# Reshaping a minibinder against an Erwinia tracheiphila phage protein

The target is a phage protein from Erwinia tracheiphila, possibly a single domain of it.

Target sequence: MPAKLLMKEILQVTPDSKAELVIWEVDPAVKTSNHKYKYRLAYIVSNTCVVRYDNEAGKGDHKHIGDTEVKTIFTTVQQLLKDFWTDVKIFQR

The starting minibinder has 69 residues: QFSRNARALIRIAYLLMKLQGDRSAEAFKKRLRDVVPPNMADEFPDLYSLSEEELKEAFKEIEKEEREQ

Co-folded model of the target and the binder:
């Protein structure tokens, strides 16, 4: 119910792409997640989101890479960001 | 004065430092490396050269902004 905003940032990665990074601390935890964070990390190229990490209610921790949806495992906020940038690097060609 | 991207990176690194409980200049540089996009790795030499005093001032400004929100 109550959510505390921990991070809301926009990074201009290239002239035509950006990363939007939002993380909340939530209580109670998001359903199907065993941790206290709710997040949405998105890499957007020319208005198309090509990489997204999120844990919306009912879906648990997962990512979208192009047309593919894959379950993820959350460990730390630091590792979440590292994994996100790893996938973003694929699209920065 | 820092660019918009640089300020965002400082705030992200600061969050990670708070979660780990280490606010040293060395910790800042380590967290910064984890949050800088790969294509921008060499674009922020000024952030890697911040002194402990400069970091304390930046963190103080971030905490002030958080209280006002």
């Amino acid at each position: 119910m109550p959510a505390k905003l921990l991070m809301k940032e926009i990074l201009q990665v290239t002239p035509d792409s950006k990363a939007e990074l939002v993380i909340w601390e939530v209580d109670p935890a998001v359903k199907t997640s065993n941790h206290k964070y709710k997040y949405r990390l998105a890499y957007i190229v020319s208005n198309t989101c090509v990489v997204r990490y999120d844990n919306e209610a009912g879906k648990g921790d997962h990512k979208h890479i192009g047309d593919t949806e894959v379950k993820t495992i959350f460990t730390t906020v630091q590792q979440l960001l590292k994994d996100f940038w790893t996938d973003v690097k694929i699209f920065q060609r | 004065q820092f660019s918009r991207n640089a300020r965002a990176l400082i705030r992200i690194a600061y969050l990670l430092m708070k979660l780990q409980g280490d606010r040293s200049a060395e910790a800042f540089k380590k967290r910064l490396r984890d949050v800088v996009p790969p294509n921008m790795a060499d674009e922020f030499p000024d952030l890697y050269s911040l002194s402990e005093e400069e970091l304390k001032e930046a963190f103080k400004e971030i905490e002030k902004e958080e209280r006002e929100q």

The site combines target strands, including Leu6, Met7, Glu9 through Thr14 and Tyr37, with a helical surface bearing Val77, Gln78, Leu81, Lys82, Trp85, Lys89 and Gln92. All structures and binding outcomes here are computed, not measured. Each round changes binder residues in the running best, initially the starting design, and is compared with it.

## Ile12Leu and Leu16Arg

How would leucine in place of Ile12 and arginine in place of Leu16 alter the interaction? They are predicted to weaken it greatly. In the binder's first helix, Ile12 rests against target Met7 and Glu9, and Leu16 against target Val77, Gln78 and Leu81. The variant has no reliable pose, perhaps because arginine brings charge into a largely greasy patch.

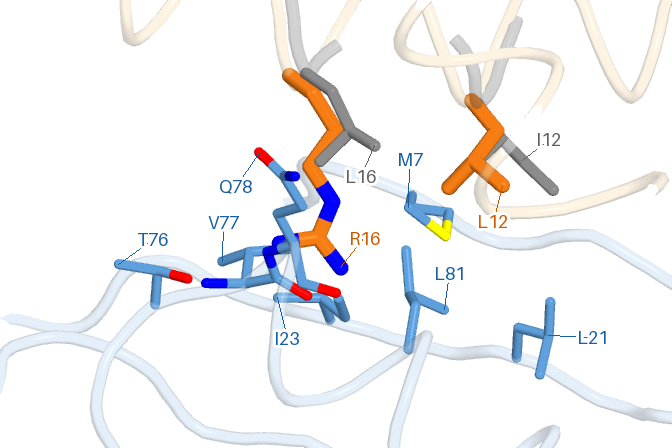
Leu12 and Arg16, overlaid on the earlier pose near target Met7, Val77 and Leu81, with old side chains gray, new ones orange and target residues blue. Only one of the repeated predictions is pictured each time, with dashes for its possible hydrogen bonds; the description keeps to bonds found in a majority of the models.

## Asp34Ser and Pro38Ser

What do serine in place of Asp34 and serine in place of Pro38 do to affinity? Predicted affinity decreases. Asp34, in the second helix, hydrogen-bonds to target Gln78 and lies against target Lys82, while Pro38, in the following loop, meets target Trp85 and Lys89. The serines only graze the target, apparently too small to fill these roles.

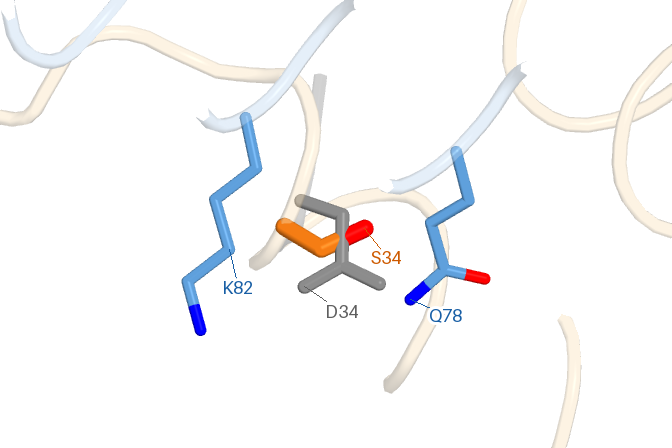
Serine in place of Asp34, beside target Gln78 and Lys82.

## Ala8Ile and Leu16Arg

With isoleucine in place of Ala8 and arginine in place of Leu16, is binding increased, decreased or unchanged? Sharply decreased, in the prediction. Ala8, in the first helix, normally touches target Glu9, but again no dependable pose emerges. Arg16 is the shared suspect, though it is never tested alone.

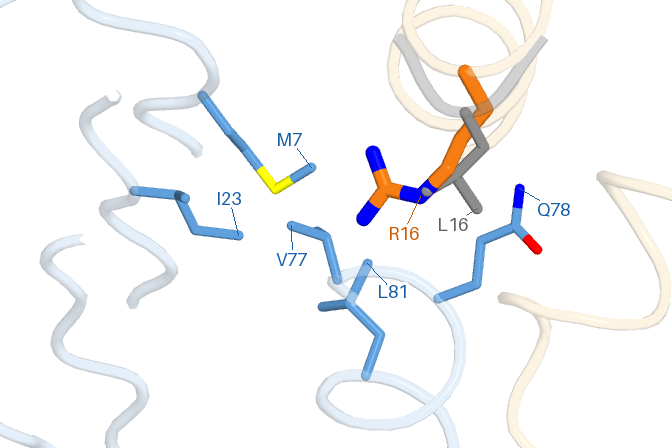
Arginine in place of Leu16, near target Val77, Gln78 and Leu81.

## Ile12Val and Met40Phe

What happens when the binder carries valine in place of Ile12 and phenylalanine in place of Met40? Modelled binding deteriorates. The shorter valine keeps target Met7 but loses target Glu9. In the loop, Phe40 only brushes the target, as methionine did, and binder Asn39 loses its hydrogen bond to the target's Val13 backbone. Looser packing may be the cost.

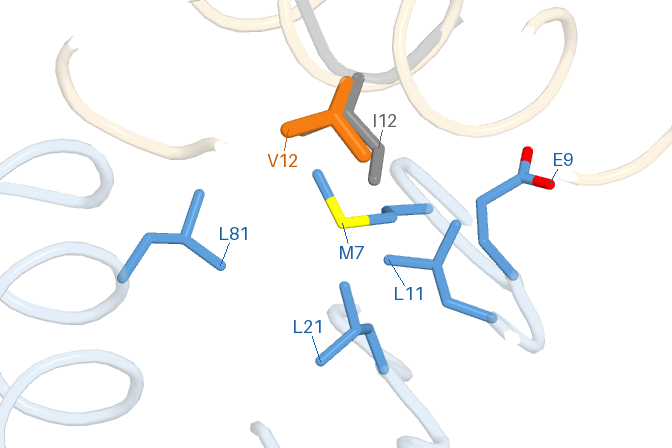
Valine in place of Ile12, near target Met7 and Glu9.

## Asp34Arg and Asn39Leu

Does binding go up, down or stay flat with arginine in place of Asp34 and leucine in place of Asn39? Down, by prediction. Arg34 loses the hydrogen bond to target Gln78, and its positive charge may sit poorly near target Lys82. In the loop, Leu39 still contacts target Gln92 but gives up asparagine's hydrogen bonds to it and to the target's Val13 backbone.

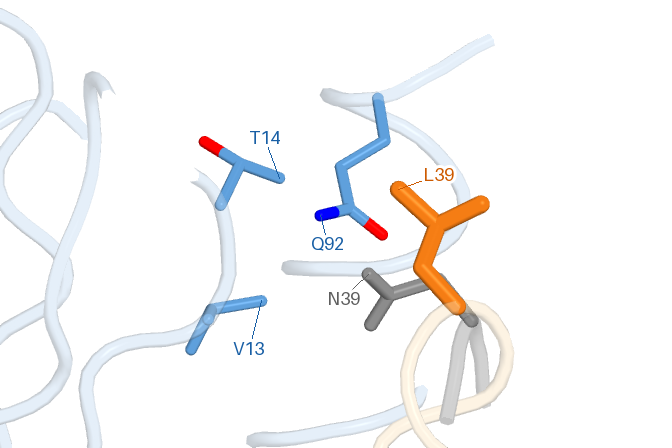
Leucine in place of Asn39, near target Val13 and Gln92.

## Leu15Ser and Asp34Gln

Do serine in place of Leu15 and glutamine in place of Asp34 make the binder less effective? No, it is predicted to be about equally effective. In the first helix, Ser15 gives up contact with target Met7 but hydrogen-bonds to the target's Leu6 backbone. Gln34 touches target Gln78 without the old hydrogen bond. Gains and losses may cancel, so the starting design stays.

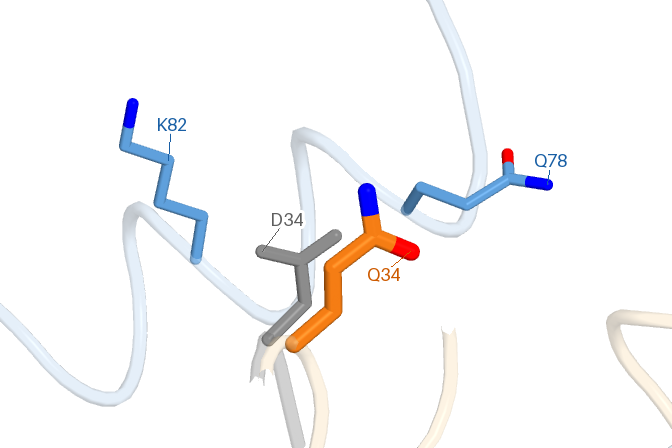
Glutamine in place of Asp34, beside target Gln78 and Lys82.

## Asn39Ile and Asp46Glu

How would isoleucine in place of Asn39 and glutamate in place of Asp46 affect the interaction? They are expected to strengthen it, and both are carried forward. Ile39 sheds asparagine's hydrogen bonds but stays against target Gln92, while binder Met40 settles onto target Val13. Position 46, in the third helix, makes no lasting contact either way.

Nonpolar packing may compensate for the lost bonds. Leu39 made similar contacts in a losing round, which casts suspicion on its companion, Arg34, without proving the case.

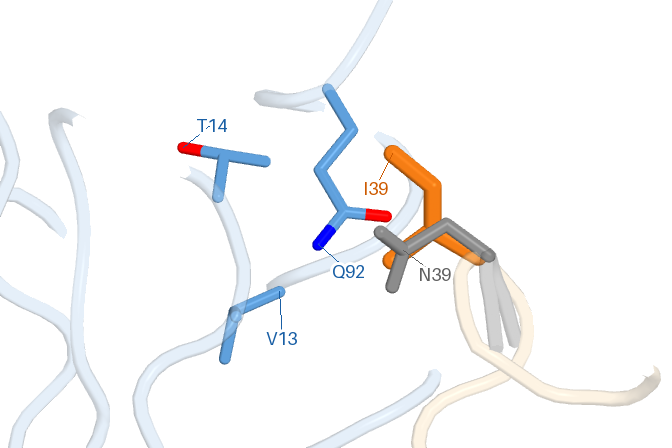
Isoleucine in place of Asn39, near target Val13 and Gln92.

## Gln20Ser and Arg23Tyr

What is the effect of serine in place of Gln20 and tyrosine in place of Arg23? Predicted affinity shows no discernible shift. Ser20, in the first helix, loses glutamine's hydrogen bond to target Gln78, and loop position 23 has no stable contact before or after. That bond seems dispensable, but neither change is kept.

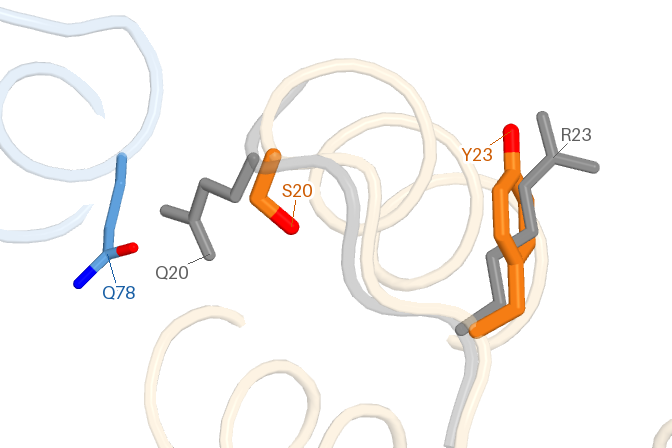
Serine in place of Gln20 and tyrosine in place of Arg23, with target Gln78.

## Val35Leu and Pro37Met

Is binding increased, decreased or unchanged by leucine in place of Val35 and methionine in place of Pro37? Greatly decreased, as computed. Leu35, in the second helix, keeps the backbone hydrogen bond to target Trp85 and reaches target Lys82. But Met37 loses proline's packing on target Leu11 and Trp85, and binder Asp34 lets go of target Gln78. Proline's rigid ring may be what shapes this loop.

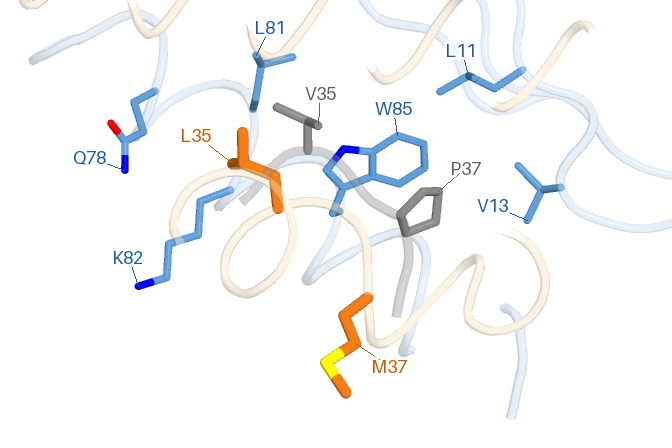
Leucine in place of Val35 and methionine in place of Pro37, near target Leu11, Lys82 and Trp85.

## Leu19Met and Pro38Leu

What becomes of binding with methionine in place of Leu19 and leucine in place of Pro38? It is predicted to deteriorate. Met19, in the first helix, retains target Val77 and adds target Tyr37. Leu38, however, loses target Trp85, and binder Pro37 slips off target Leu11. A loosened loop may outweigh the added contact.

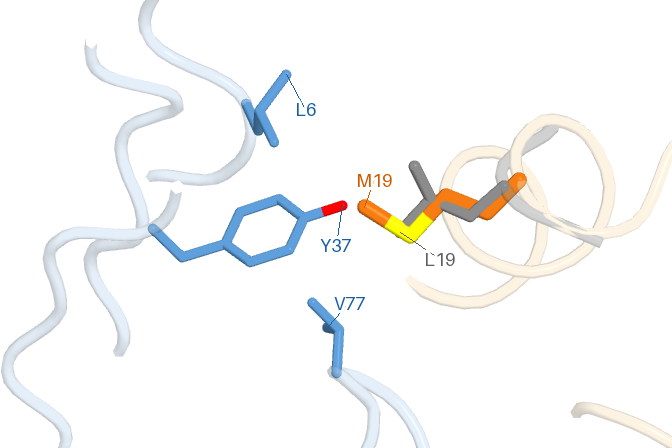
Methionine in place of Leu19, near target Tyr37 and Val77.

## Ala8Ile and Val35Tyr

Up, down or flat with isoleucine in place of Ala8 and tyrosine in place of Val35? Far down, in the model. Ile8 adds contact with target Leu11, and Tyr35 with target Gln78 and Lys82. Yet binder Arg11 and Ile12 stop packing against target Glu9, and binder Asp34 loses its hydrogen bond. The extra bulk probably disturbs the existing fit.

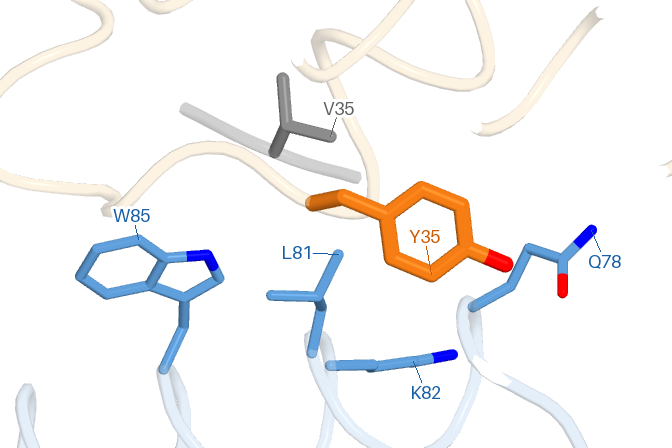
Tyrosine in place of Val35, near target Gln78, Lys82 and Trp85.

## Leu19Gln and Met40Phe

Do glutamine in place of Leu19 and phenylalanine in place of Met40 leave the binder less effective? Yes, by prediction. Gln19 trades packing on target Val77 for a hydrogen bond to target Tyr37. Phe40 keeps target Val13, but binder Pro37 loses target Leu11 and binder Pro38 loses target Trp85. That last loss also accompanied Phe40 earlier, suggesting that the ring displaces the loop.

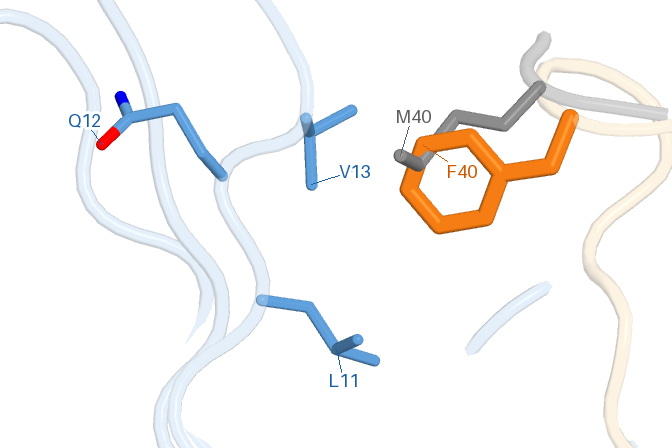
Phenylalanine in place of Met40, near target Leu11, Gln12 and Val13.

## Asn5Gln and Ala8Leu

How would glutamine in place of Asn5 and leucine in place of Ala8 shift the interaction? They are expected to weaken it. Early in the first helix, Gln5 preserves the hydrogen bond to the target's Gln12 backbone but leaves target Leu11. Leu8 still meets target Glu9, while binder Arg11 stops packing there. Longer side chains may fit poorly so close to the strand.

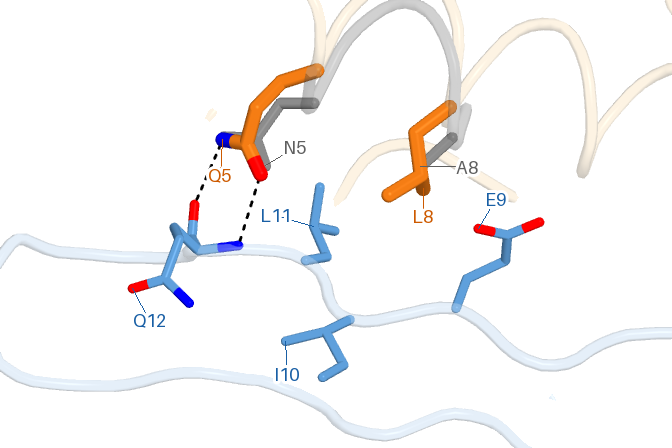
Glutamine in place of Asn5 and leucine in place of Ala8, along target Glu9 to Gln12.

## Leu9Trp and Arg11Asp

How does affinity respond to tryptophan in place of Leu9 and aspartate in place of Arg11, both in the first helix? Computed affinity decreases. Asp11 replaces a salt bridge to target Glu9 with a like charge, which should repel. Trp9 keeps target Leu11 and reaches target Trp85, but binder Val35 loses its backbone hydrogen bond to that residue. Either change could be responsible.

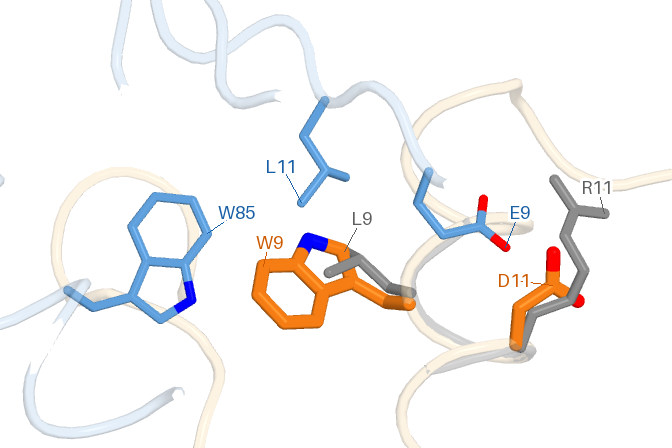
Tryptophan in place of Leu9 and aspartate in place of Arg11, near target Glu9, Leu11 and Trp85.

## Leu15Tyr and Gln20Ile

Do tyrosine in place of Leu15 and isoleucine in place of Gln20 increase binding, decrease it or leave it unchanged? The prediction is a decrease. Tyr15 covers target Leu6 and Met7 as leucine did, and Ile20 cannot hydrogen-bond to target Gln78. Since Ser20 lost that bond without evident penalty, the contacts leave this result unexplained.

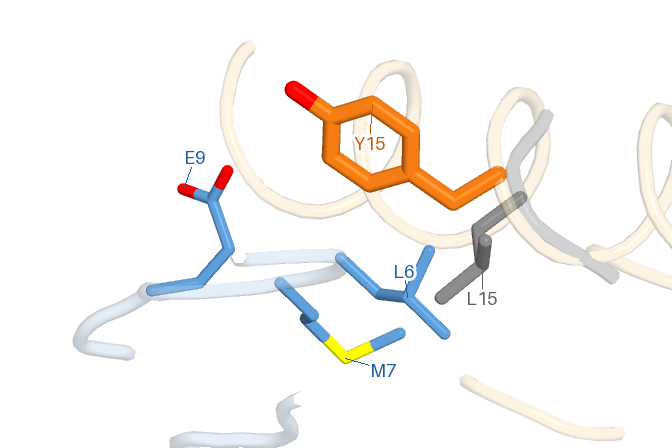
Tyrosine in place of Leu15, near target Leu6 and Met7.

## Leu19Gln and Arg31Leu

What happens to binding with glutamine in place of Leu19 and leucine in place of Arg31? Predicted binding improves, and both changes join the running best. Gln19 again hydrogen-bonds to target Tyr37, an amide suiting tyrosine's hydroxyl. Leu31, in the second helix, replaces a hydrogen bond to target Gln78 with packing, while binder Leu16 loses target Leu81. Gln19 fared worse alongside Phe40, so the accompanying change evidently matters.

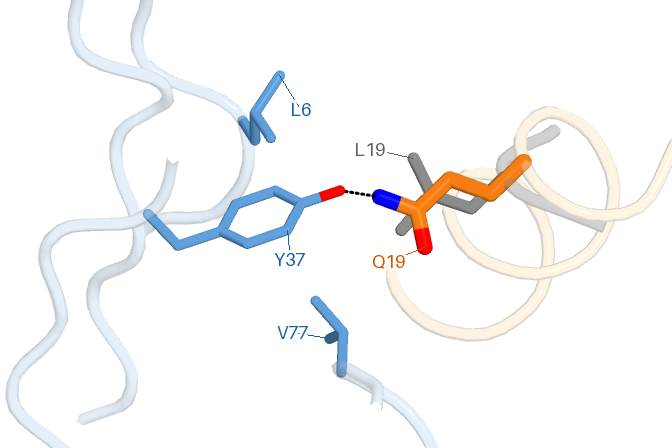
Glutamine in place of Leu19, near target Tyr37 and Val77.

## Asp42Glu and Pro45Thr

Up, down or flat with glutamate in place of Asp42 and threonine in place of Pro45? Up, as modelled, and both are kept. Neither third-helix position holds a steady target contact before or after, and binder Pro37 and Pro38 lose target Leu11 and Trp85, respectively. The contacts do not explain the gain, which might arise within the binder's own fold.

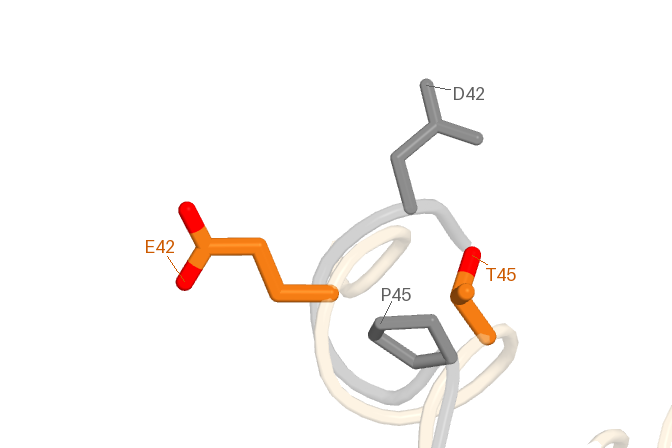
Glutamate in place of Asp42 and threonine in place of Pro45, with the old binder overlaid on the new pose and no target residue near enough to draw.

## What this target wants from a binder

The overall best design carries Gln19, Leu31, Ile39, Glu42, Thr45 and Glu46. It is predicted to bind far better than the start, with a confidently modelled interface.

Final sequence: QFSRNARALIRIAYLLMKQQGDRSAEAFKKLLRDVVPPIMAEEFTELYSLSEEELKEAFKEIEKEEREQ

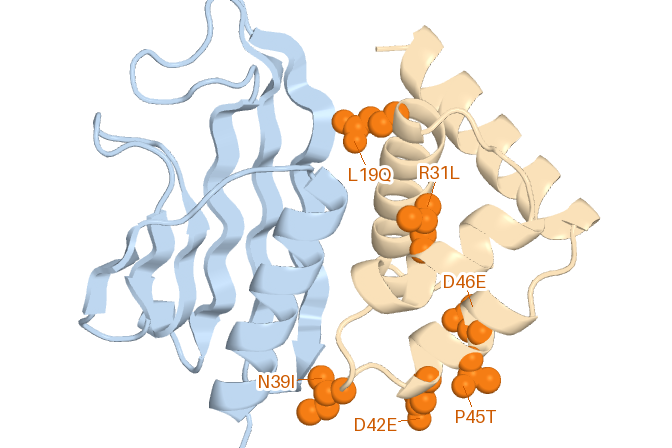
The final complex, with the target pale blue, the binder pale orange and side chains that differ from the start as orange spheres.

The predictions favor a first helix that fits closely: small Ala8, nonpolar Leu9, Ile12 and Leu15 against target Leu11, Met7 and Leu6, and Leu16 against target Val77. Polar partners complete it, with binder Asn5 at the target's Gln12 backbone, Arg11 opposite target Glu9 and Gln19 at target Tyr37.

Further along, they favor binder Leu31 and Asp34 at target Gln78, compact Val35 and Pro37 at target Trp85, Ile39 at target Gln92 and flexible Met40 at target Val13.

Because changes come in pairs, individual blame remains an inference. Still, the predictions argue against arginine at binder position 16 or 34, negative charge at 11, added bulk at 8 or 35, phenylalanine at 40, and replacing the loop prolines at 37 and 38.